# Fitting a minibinder to a Morganellaceae tail protein

A protein surface that mixes greasy side chains, charges and exposed backbone poses a chemical problem: a binder must displace water from it while making up for the hydrogen bonds that water supplies. Here that surface spans helices, strands and loops of a tail protein from Morganellaceae.

Target sequence: MQDKKPDVLVSDGCNLVIVTTPEYVKKAIEEHAQSRNHPNATLQDKGFVILSNDVGSNSETMAATPKAVKAAYDLANTANQNATKPQTKSSIKSVSGSWNVGSIISIPADLRGQVITFVRLSGLNAQHQALPVPLVDGITEQRLAGPQNNWVWLEFKFSDNSTNITVVNGNNANFVQIFYRE

Starting minibinder, 63 residues: MKREVLVITKNGAIFQIIAKEIEVEEDPDGEWYDFYFDDENFGDFTSTVSYKAKNVAEIFIFD

The two are predicted to dock like this:
Amino acid sequence: MQDKKPDVLVSDGCNLVIVTTPEYVKKAIEEHAQSRNHPNATLQDKGFVILSNDVGSNSETMAATPKAVKAAYDLANTANQNATKPQTKSSIKSVSGSWNVGSIISIPADLRGQVITFVRLSGLNAQHQALPVPLVDGITEQRLAGPQNNWVWLEFKFSDNSTNITVVNGNNANFVQIFYRE
Amino acid sequence: MKREVLVITKNGAIFQIIAKEIEVEEDPDGEWYDFYFDDENFGDFTSTVSYKAKNVAEIFIFD
């Protein structure tokens, strides 16, 4: 015998009370859970997320797990231990060009973990700005400022173990030279 | 005696900054993490890199 509540009349002597049945409540909860009112998260809006353990993922539709973060932490410790060894990289190199939004900058050197310097033209003035090259490739939105506190908003894509730097978007990109160590 | 910072983005990129001095600040509107560091590569200048907070999964700061 099934107990149906509410929407069933319940007598308590002189008064009748209408209550919702358990099945009605269950169905309403199931319809809400399946509805479009639970959107996936985006960079702008809250929502459901899928977790990823992939340290090298460039996905913007998934969230990193603590395990993926731990792997990145361990990688950084290894890189830091290697960086404290006597350094044989002592020469400053440069690449000249004319790079704007849409440009791909290729440097035939392993720059991962290095903070390189680029020269941007603003009118007749050259401005030096720092750019960290990532240990693990990806796309990121950044603001960069050099010694002149002259902010540049840019979006970079790093690919092929950071040997290719794509200027995806930004304001006032006008790069003419990059300095790095090899 | 250098400090190290890692910035892990939600899309999986990992950025490293190693410098004698590194300061991390959140801008007043909470939209950016600002990193101020001594850039030794091409001079003794303080450089700034900011990452949009909504794109950052984790920040590690080492001694």

All structures and binding effects here are computed estimates that only experiments could confirm. Each design is made from the best one so far, called the working design, and compared with it. The starting binder has no reliably predicted position on the target.

## The binder's strands

Q: In which direction does Lys52Glu push predicted binding?

A: Downward. The edit reverses a charge on the binder's fourth strand. Neither version docks convincingly, so contacts cannot explain the loss.

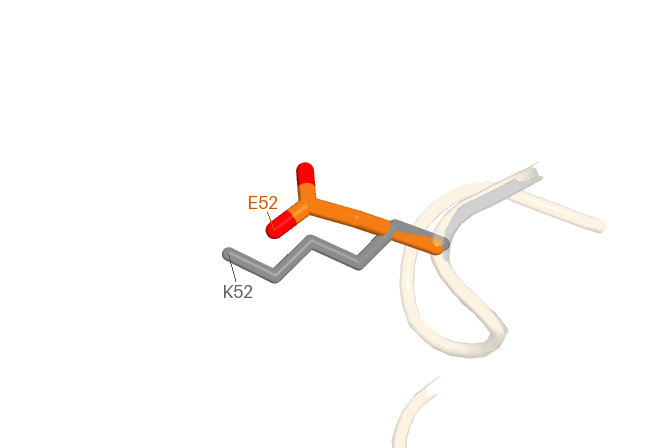
Lys52Glu is shown with the old binder laid onto the new pose, the old side chain gray and the new orange; target residues, blue in other close-ups, are too distant to appear. In every panel, a dashed line is a polar contact in that particular model; some don't hold up in repeat predictions, and the text doesn't count them.

Q: How does the Ser50Val variant stack up against the working design?

A: Behind it in predicted binding. Valine generally suits strands, but trading this fourth-strand hydroxyl for a greasy branch leaves the binder's placement uncertain and the cause unclear.

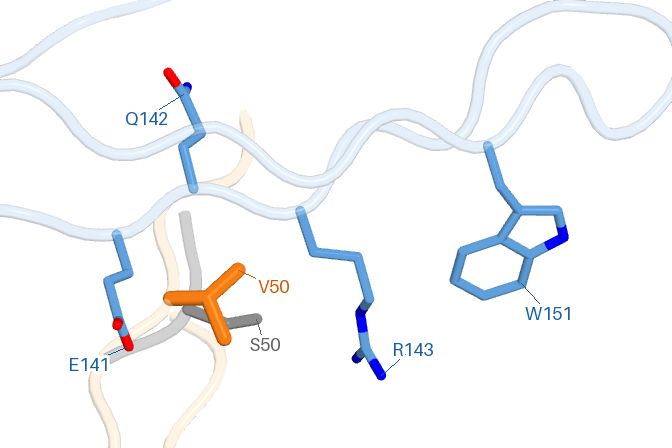
Ser50Val is shown with target Glu141, Gln142, Arg143 and Trp151.

Q: Does the design with Gly12Val and Phe62Asn hold the target more tightly?

A: Seemingly not; its predicted grip loosens. The second strand gains bulk and the fifth loses an aromatic ring. With both changed together and no dependable pose, neither can be singled out.

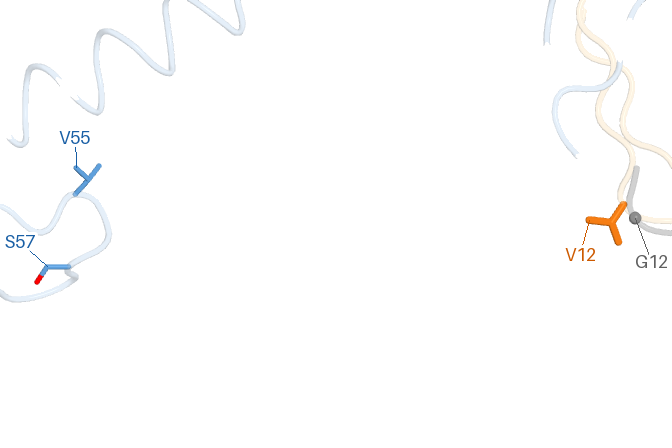
Gly12Val is shown with target Val55 and Ser57.

Q: What do Glu4Trp and Ala13Trp do to affinity?

A: They lower predicted affinity. Large rings on the first and second strands still yield no trustworthy contacts to interpret. The starting sequence remains the working design.

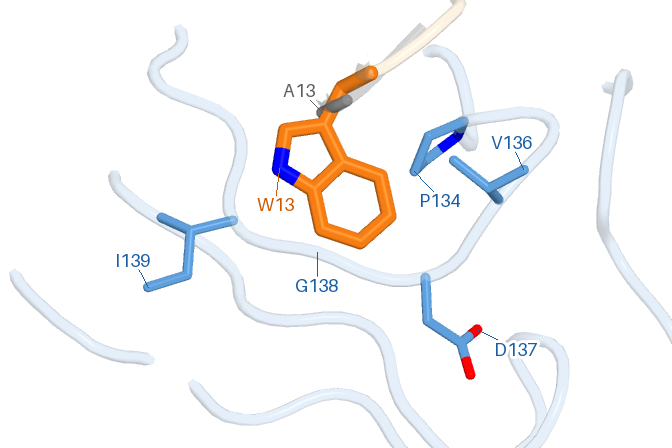
Ala13Trp is shown with target Pro134 and Val136 through Ile139.

Q: Which way does Gln16Leu move predicted binding?

A: Sharply upward. The binder now has a credible pose, with Leu16, on its second strand, resting against target Ala79 in a helix and Leu135 in a loop. This nonpolar patch probably suits leucine better than glutamine, whose amide is costly to bury without hydrogen-bond partners. The edit is carried forward.

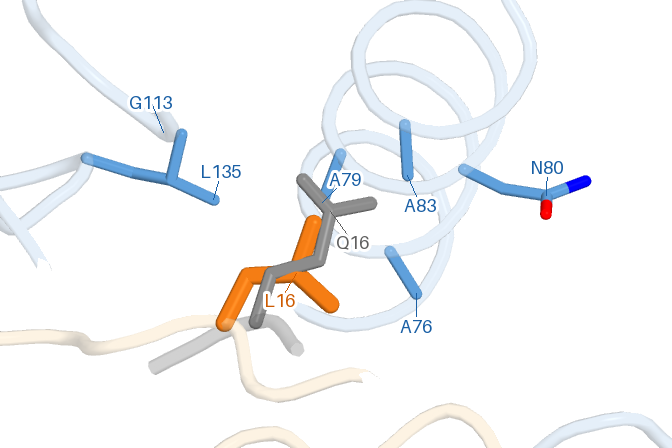
Gln16Leu is shown with target residues including Ala76, Ala79, Asn80 and Leu135.

## Along the target from Pro132 to Arg143

Q: How does the Phe15Gln variant compare with the working design?

A: It falls behind in modelled binding. The second-strand phenylalanine lies against target Pro132, Pro134, Thr140, Gln142 and Phe158. Glutamine hydrogen-bonds to the Pro132 backbone but loses Gln142 and Phe158, and the binder shifts. One hydrogen bond apparently cannot replace a broad ring against prolines.

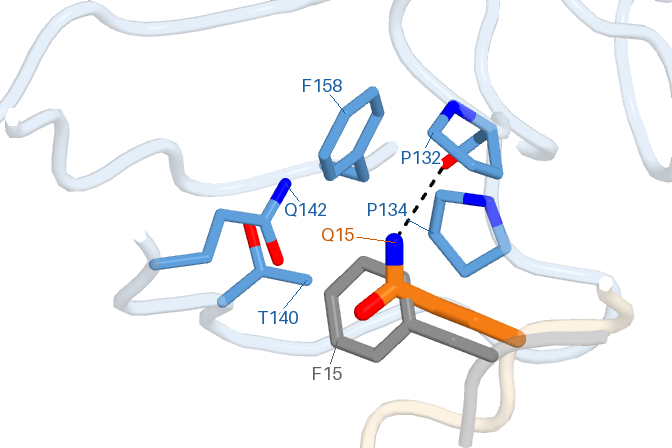
Phe15Gln is shown with target Pro132, Pro134, Thr140, Gln142 and Phe158.

Q: Does the Tyr51Ser variant hold on more tightly?

A: Seemingly not; its predicted grip loosens greatly. The fourth-strand tyrosine touches target Thr140 and Gln142 and hydrogen-bonds to the latter. Serine keeps no lasting contact, and the pose moves. Both carry a hydroxyl, so the ring's reach and surface probably make the difference.

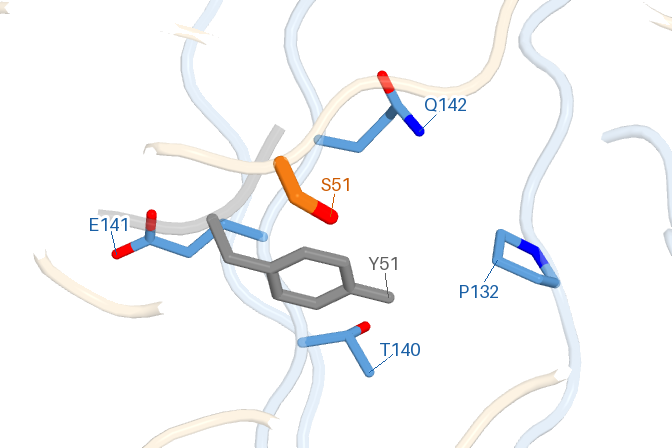
Tyr51Ser is shown with target Pro132, Thr140, Glu141 and Gln142.

Q: What do Trp32Phe and Ser50Gly do to affinity?

A: They lower computed affinity steeply. Binder Trp32, on the third strand, contacts target Glu141 and Arg143, while phenylalanine keeps only Arg143. Binder Gly50 retains serine's backbone hydrogen bond to Arg143 but loses its packing there, and the binder repositions. Lost surface or glycine's flexibility could contribute; this design cannot separate them.

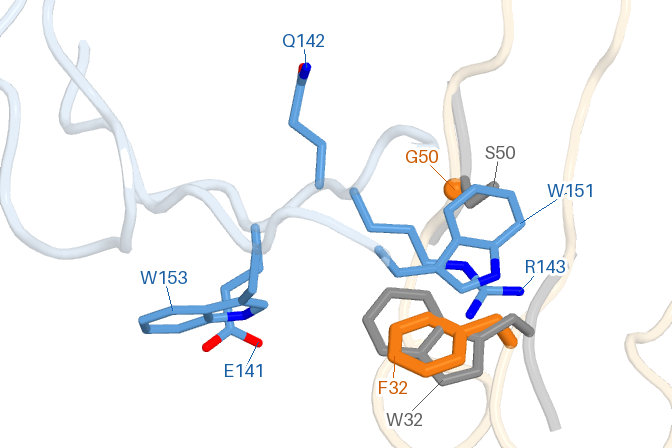
Trp32Phe and Ser50Gly are shown with target Glu141 through Arg143, Trp151 and Trp153.

Q: In which direction does Ala13Val push predicted binding?

A: Upward. Alanine, on the second strand, touches only target Gly138, whereas valine also reaches Pro134 and Asp137, suggesting a better fit against this loop. Contacts elsewhere rearrange: binder Asp39 gains a hydrogen bond to target Thr117, for example, while binder Thr9 leaves target Thr140. Val13 joins Leu16 in the working design.

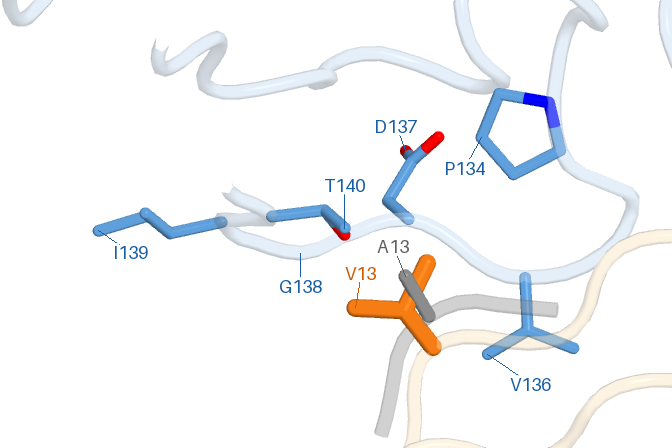
Ala13Val is shown with target Pro134 and Val136 through Thr140.

## The binder's loops and nearby strands

Q: How does Phe15Gln paired with Asn41Phe stack up against the working design?

A: Far behind in predicted binding. Binder Asn41, in a loop, hydrogen-bonds to target Thr117 and the Val115 backbone, and touches Phe179. Phenylalanine trades those bonds for wider packing, including target Ile92, Ile116 and Tyr180. Binder position 15 also loses its ring, and the pose shifts. Either edit may contribute, and new salt bridges to target Arg143 do not rescue the pair.

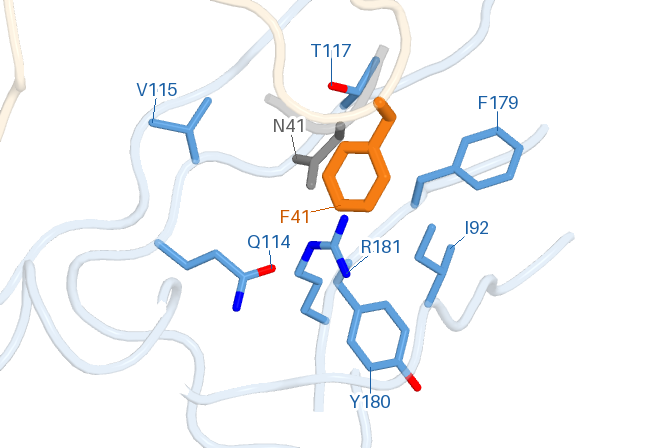
Asn41Phe is shown with target residues including Ile92, Val115, Thr117 and Phe179.

Q: Does the design with Lys10Leu and Asn41Ser grip more tightly?

A: Seemingly not; its modelled hold is much weaker. Binder loop residue 10 loses contact with target Asn58. Binder Ser41 keeps the hydrogen bond to target Thr117 but appears too short to reach Val115 or Phe179. The binder also moves, and the loss cannot be assigned to one edit.

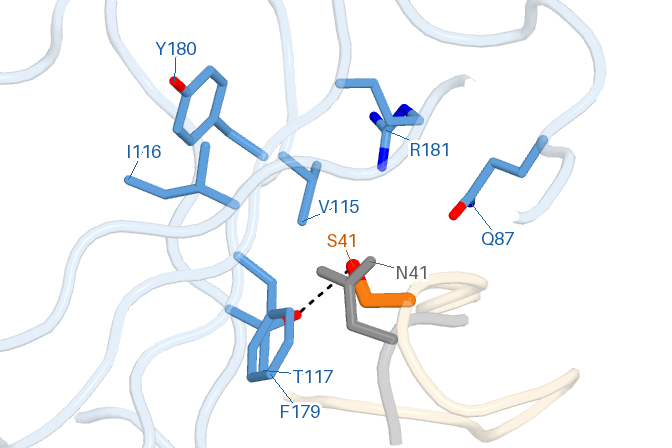
Asn41Ser is shown with target residues including Val115, Thr117 and Phe179.

Q: What does Trp32Phe alone do to affinity?

A: It greatly lowers predicted affinity. In the working design, tryptophan lies against target Gln142 and Arg143; with phenylalanine, the binder no longer docks reliably. The larger ring system probably offers arginine a better platform, and this edit could account for much of the earlier loss alongside Ser50Gly.

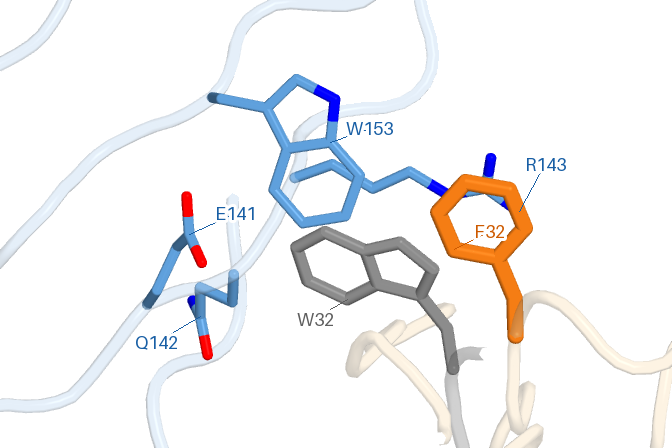
Trp32Phe is shown with target Glu141, Gln142, Arg143 and Trp153.

Q: Which way do Val13Leu and Ser47Ala move predicted binding?

A: Downward. Leucine keeps target Gly138 and gains Thr140, but gives up Pro134 and Asp137. Nearby, binder Ile14 loses its backbone hydrogen bond with target Val136, and binder Leu16 leaves target Leu135. Binder position 47, on the fourth strand, only grazes the target in either form. Leucine may be too long for the loop, though its effect is not isolated.

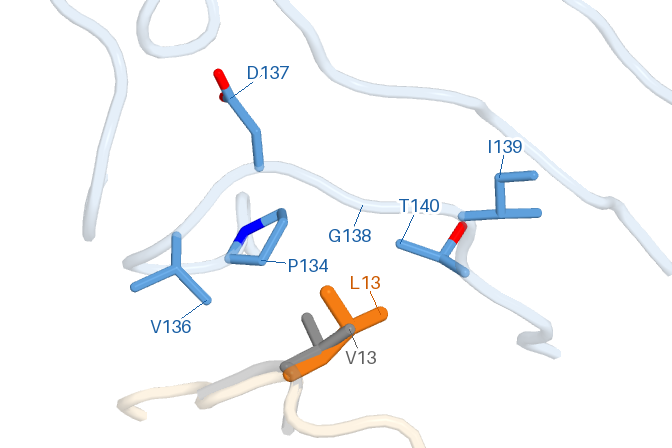
Val13Leu is shown with target Pro134 and Val136 through Thr140.

Q: How does the design with Asn41Gln and Ile59Val compare with the working design?

A: It trails badly in computed binding. Glutamine keeps the bond to target Thr117 but loses Val115 and Phe179, perhaps because its extra carbon misplaces the amide. Binder position 59, on the fifth strand, loses faint contact with target Asn15 through Val17. The backbone bond between binder Ile14 and target Val136 also disappears. Either edit could be responsible.

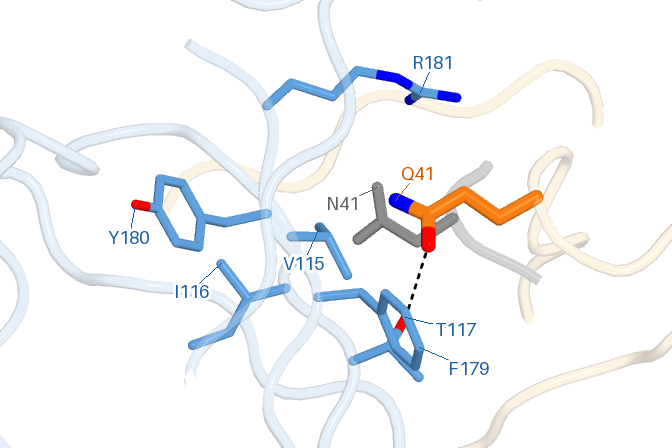
Asn41Gln is shown with target Val115 through Thr117 and Phe179 through Arg181.

## The binder's third and fourth strands

Q: Does the design with Glu31Lys and Thr48Val hold on more tightly?

A: Seemingly not; its predicted grip stays similar. Binder position 31, on the third strand, has no persistent target contact either way. On the fourth, valine resembles threonine in shape and keeps both the backbone bond with target Ala145 and the packing against Trp151. Neither edit is kept.

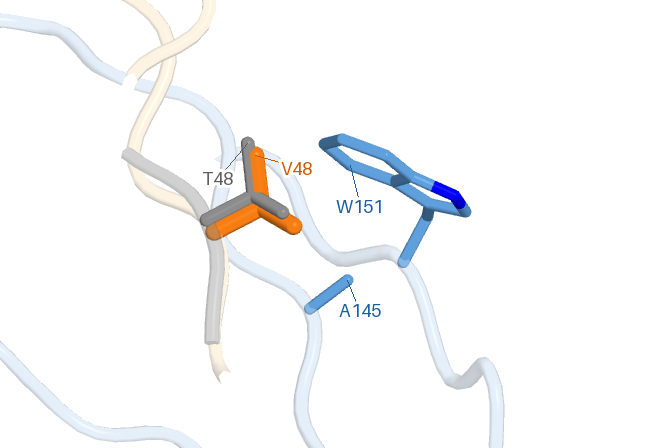
Thr48Val is shown with target Ala145 and Trp151.

Q: What does Glu31Arg do to affinity?

A: It lowers predicted affinity sharply, and the binder's placement becomes uncertain. Contacts do not explain this, since the glutamate has no steady target partner. Charge reversal alone is also a poor explanation, because lysine is tolerated alongside Thr48Val.

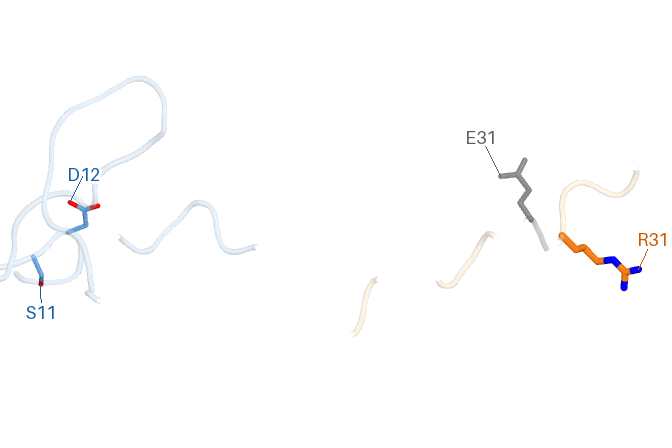
Glu31Arg is shown with target Ser11 and Asp12.

Q: In which direction do Phe45Glu and Thr48Ile push predicted binding?

A: Upward. Both sit on the binder's fourth strand. Glutamate preserves phenylalanine's contact with target Pro147 and adds a hydrogen bond to His128. Isoleucine keeps the backbone bond with target Ala145 and the Trp151 contact, and adds packing against Ala145 that threonine and valine lack. Either gain may help, and both edits are kept.

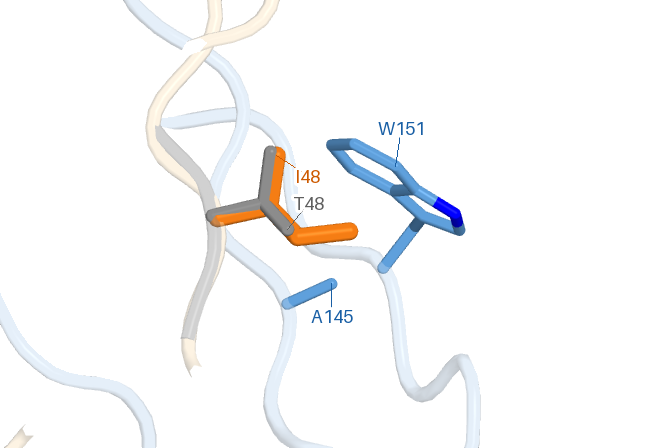
Thr48Ile is shown with target Ala145 and Trp151.

## The whole interface

The best design overall combines Ala13Val, Gln16Leu, Phe45Glu and Thr48Ile. Its interface is confidently modelled, and its predicted binding is far better than that of the starting binder.

Final sequence: MKREVLVITKNGVIFLIIAKEIEVEEDPDGEWYDFYFDDENFGDETSIVSYKAKNVAEIFIFD

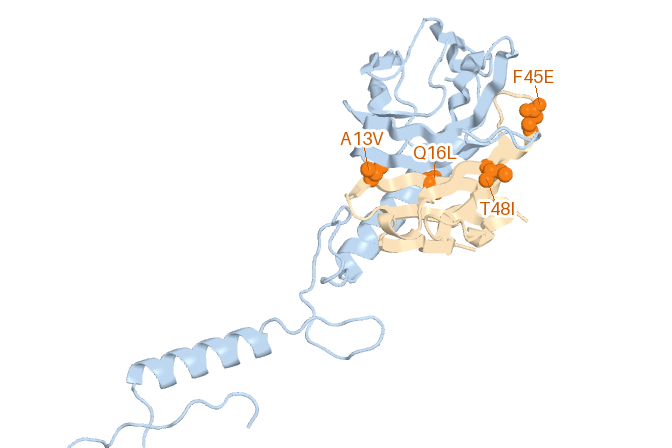
The final complex is shown with the target pale blue, the binder pale orange and side chains that differ from the start as orange spheres.

The predictions favor a nonpolar second strand on the binder: leucine at 16 against target Ala79 and Leu135, phenylalanine at 15 against the target's prolines, and compact valine at 13. They also favor large aromatics at binder Trp32 and Tyr51, along target Thr140 through Arg143.

With less certainty, because the edits come in pairs, they favor binder Asn41 bridging target Val115 and Thr117, and binder Glu45 with Ile48 facing target His128 and Ala145. They argue against shrinking the aromatics at binder positions 15, 32 and 51 or placing arginine at 31, and more tentatively against replacing Asn41 or going larger than valine at 13.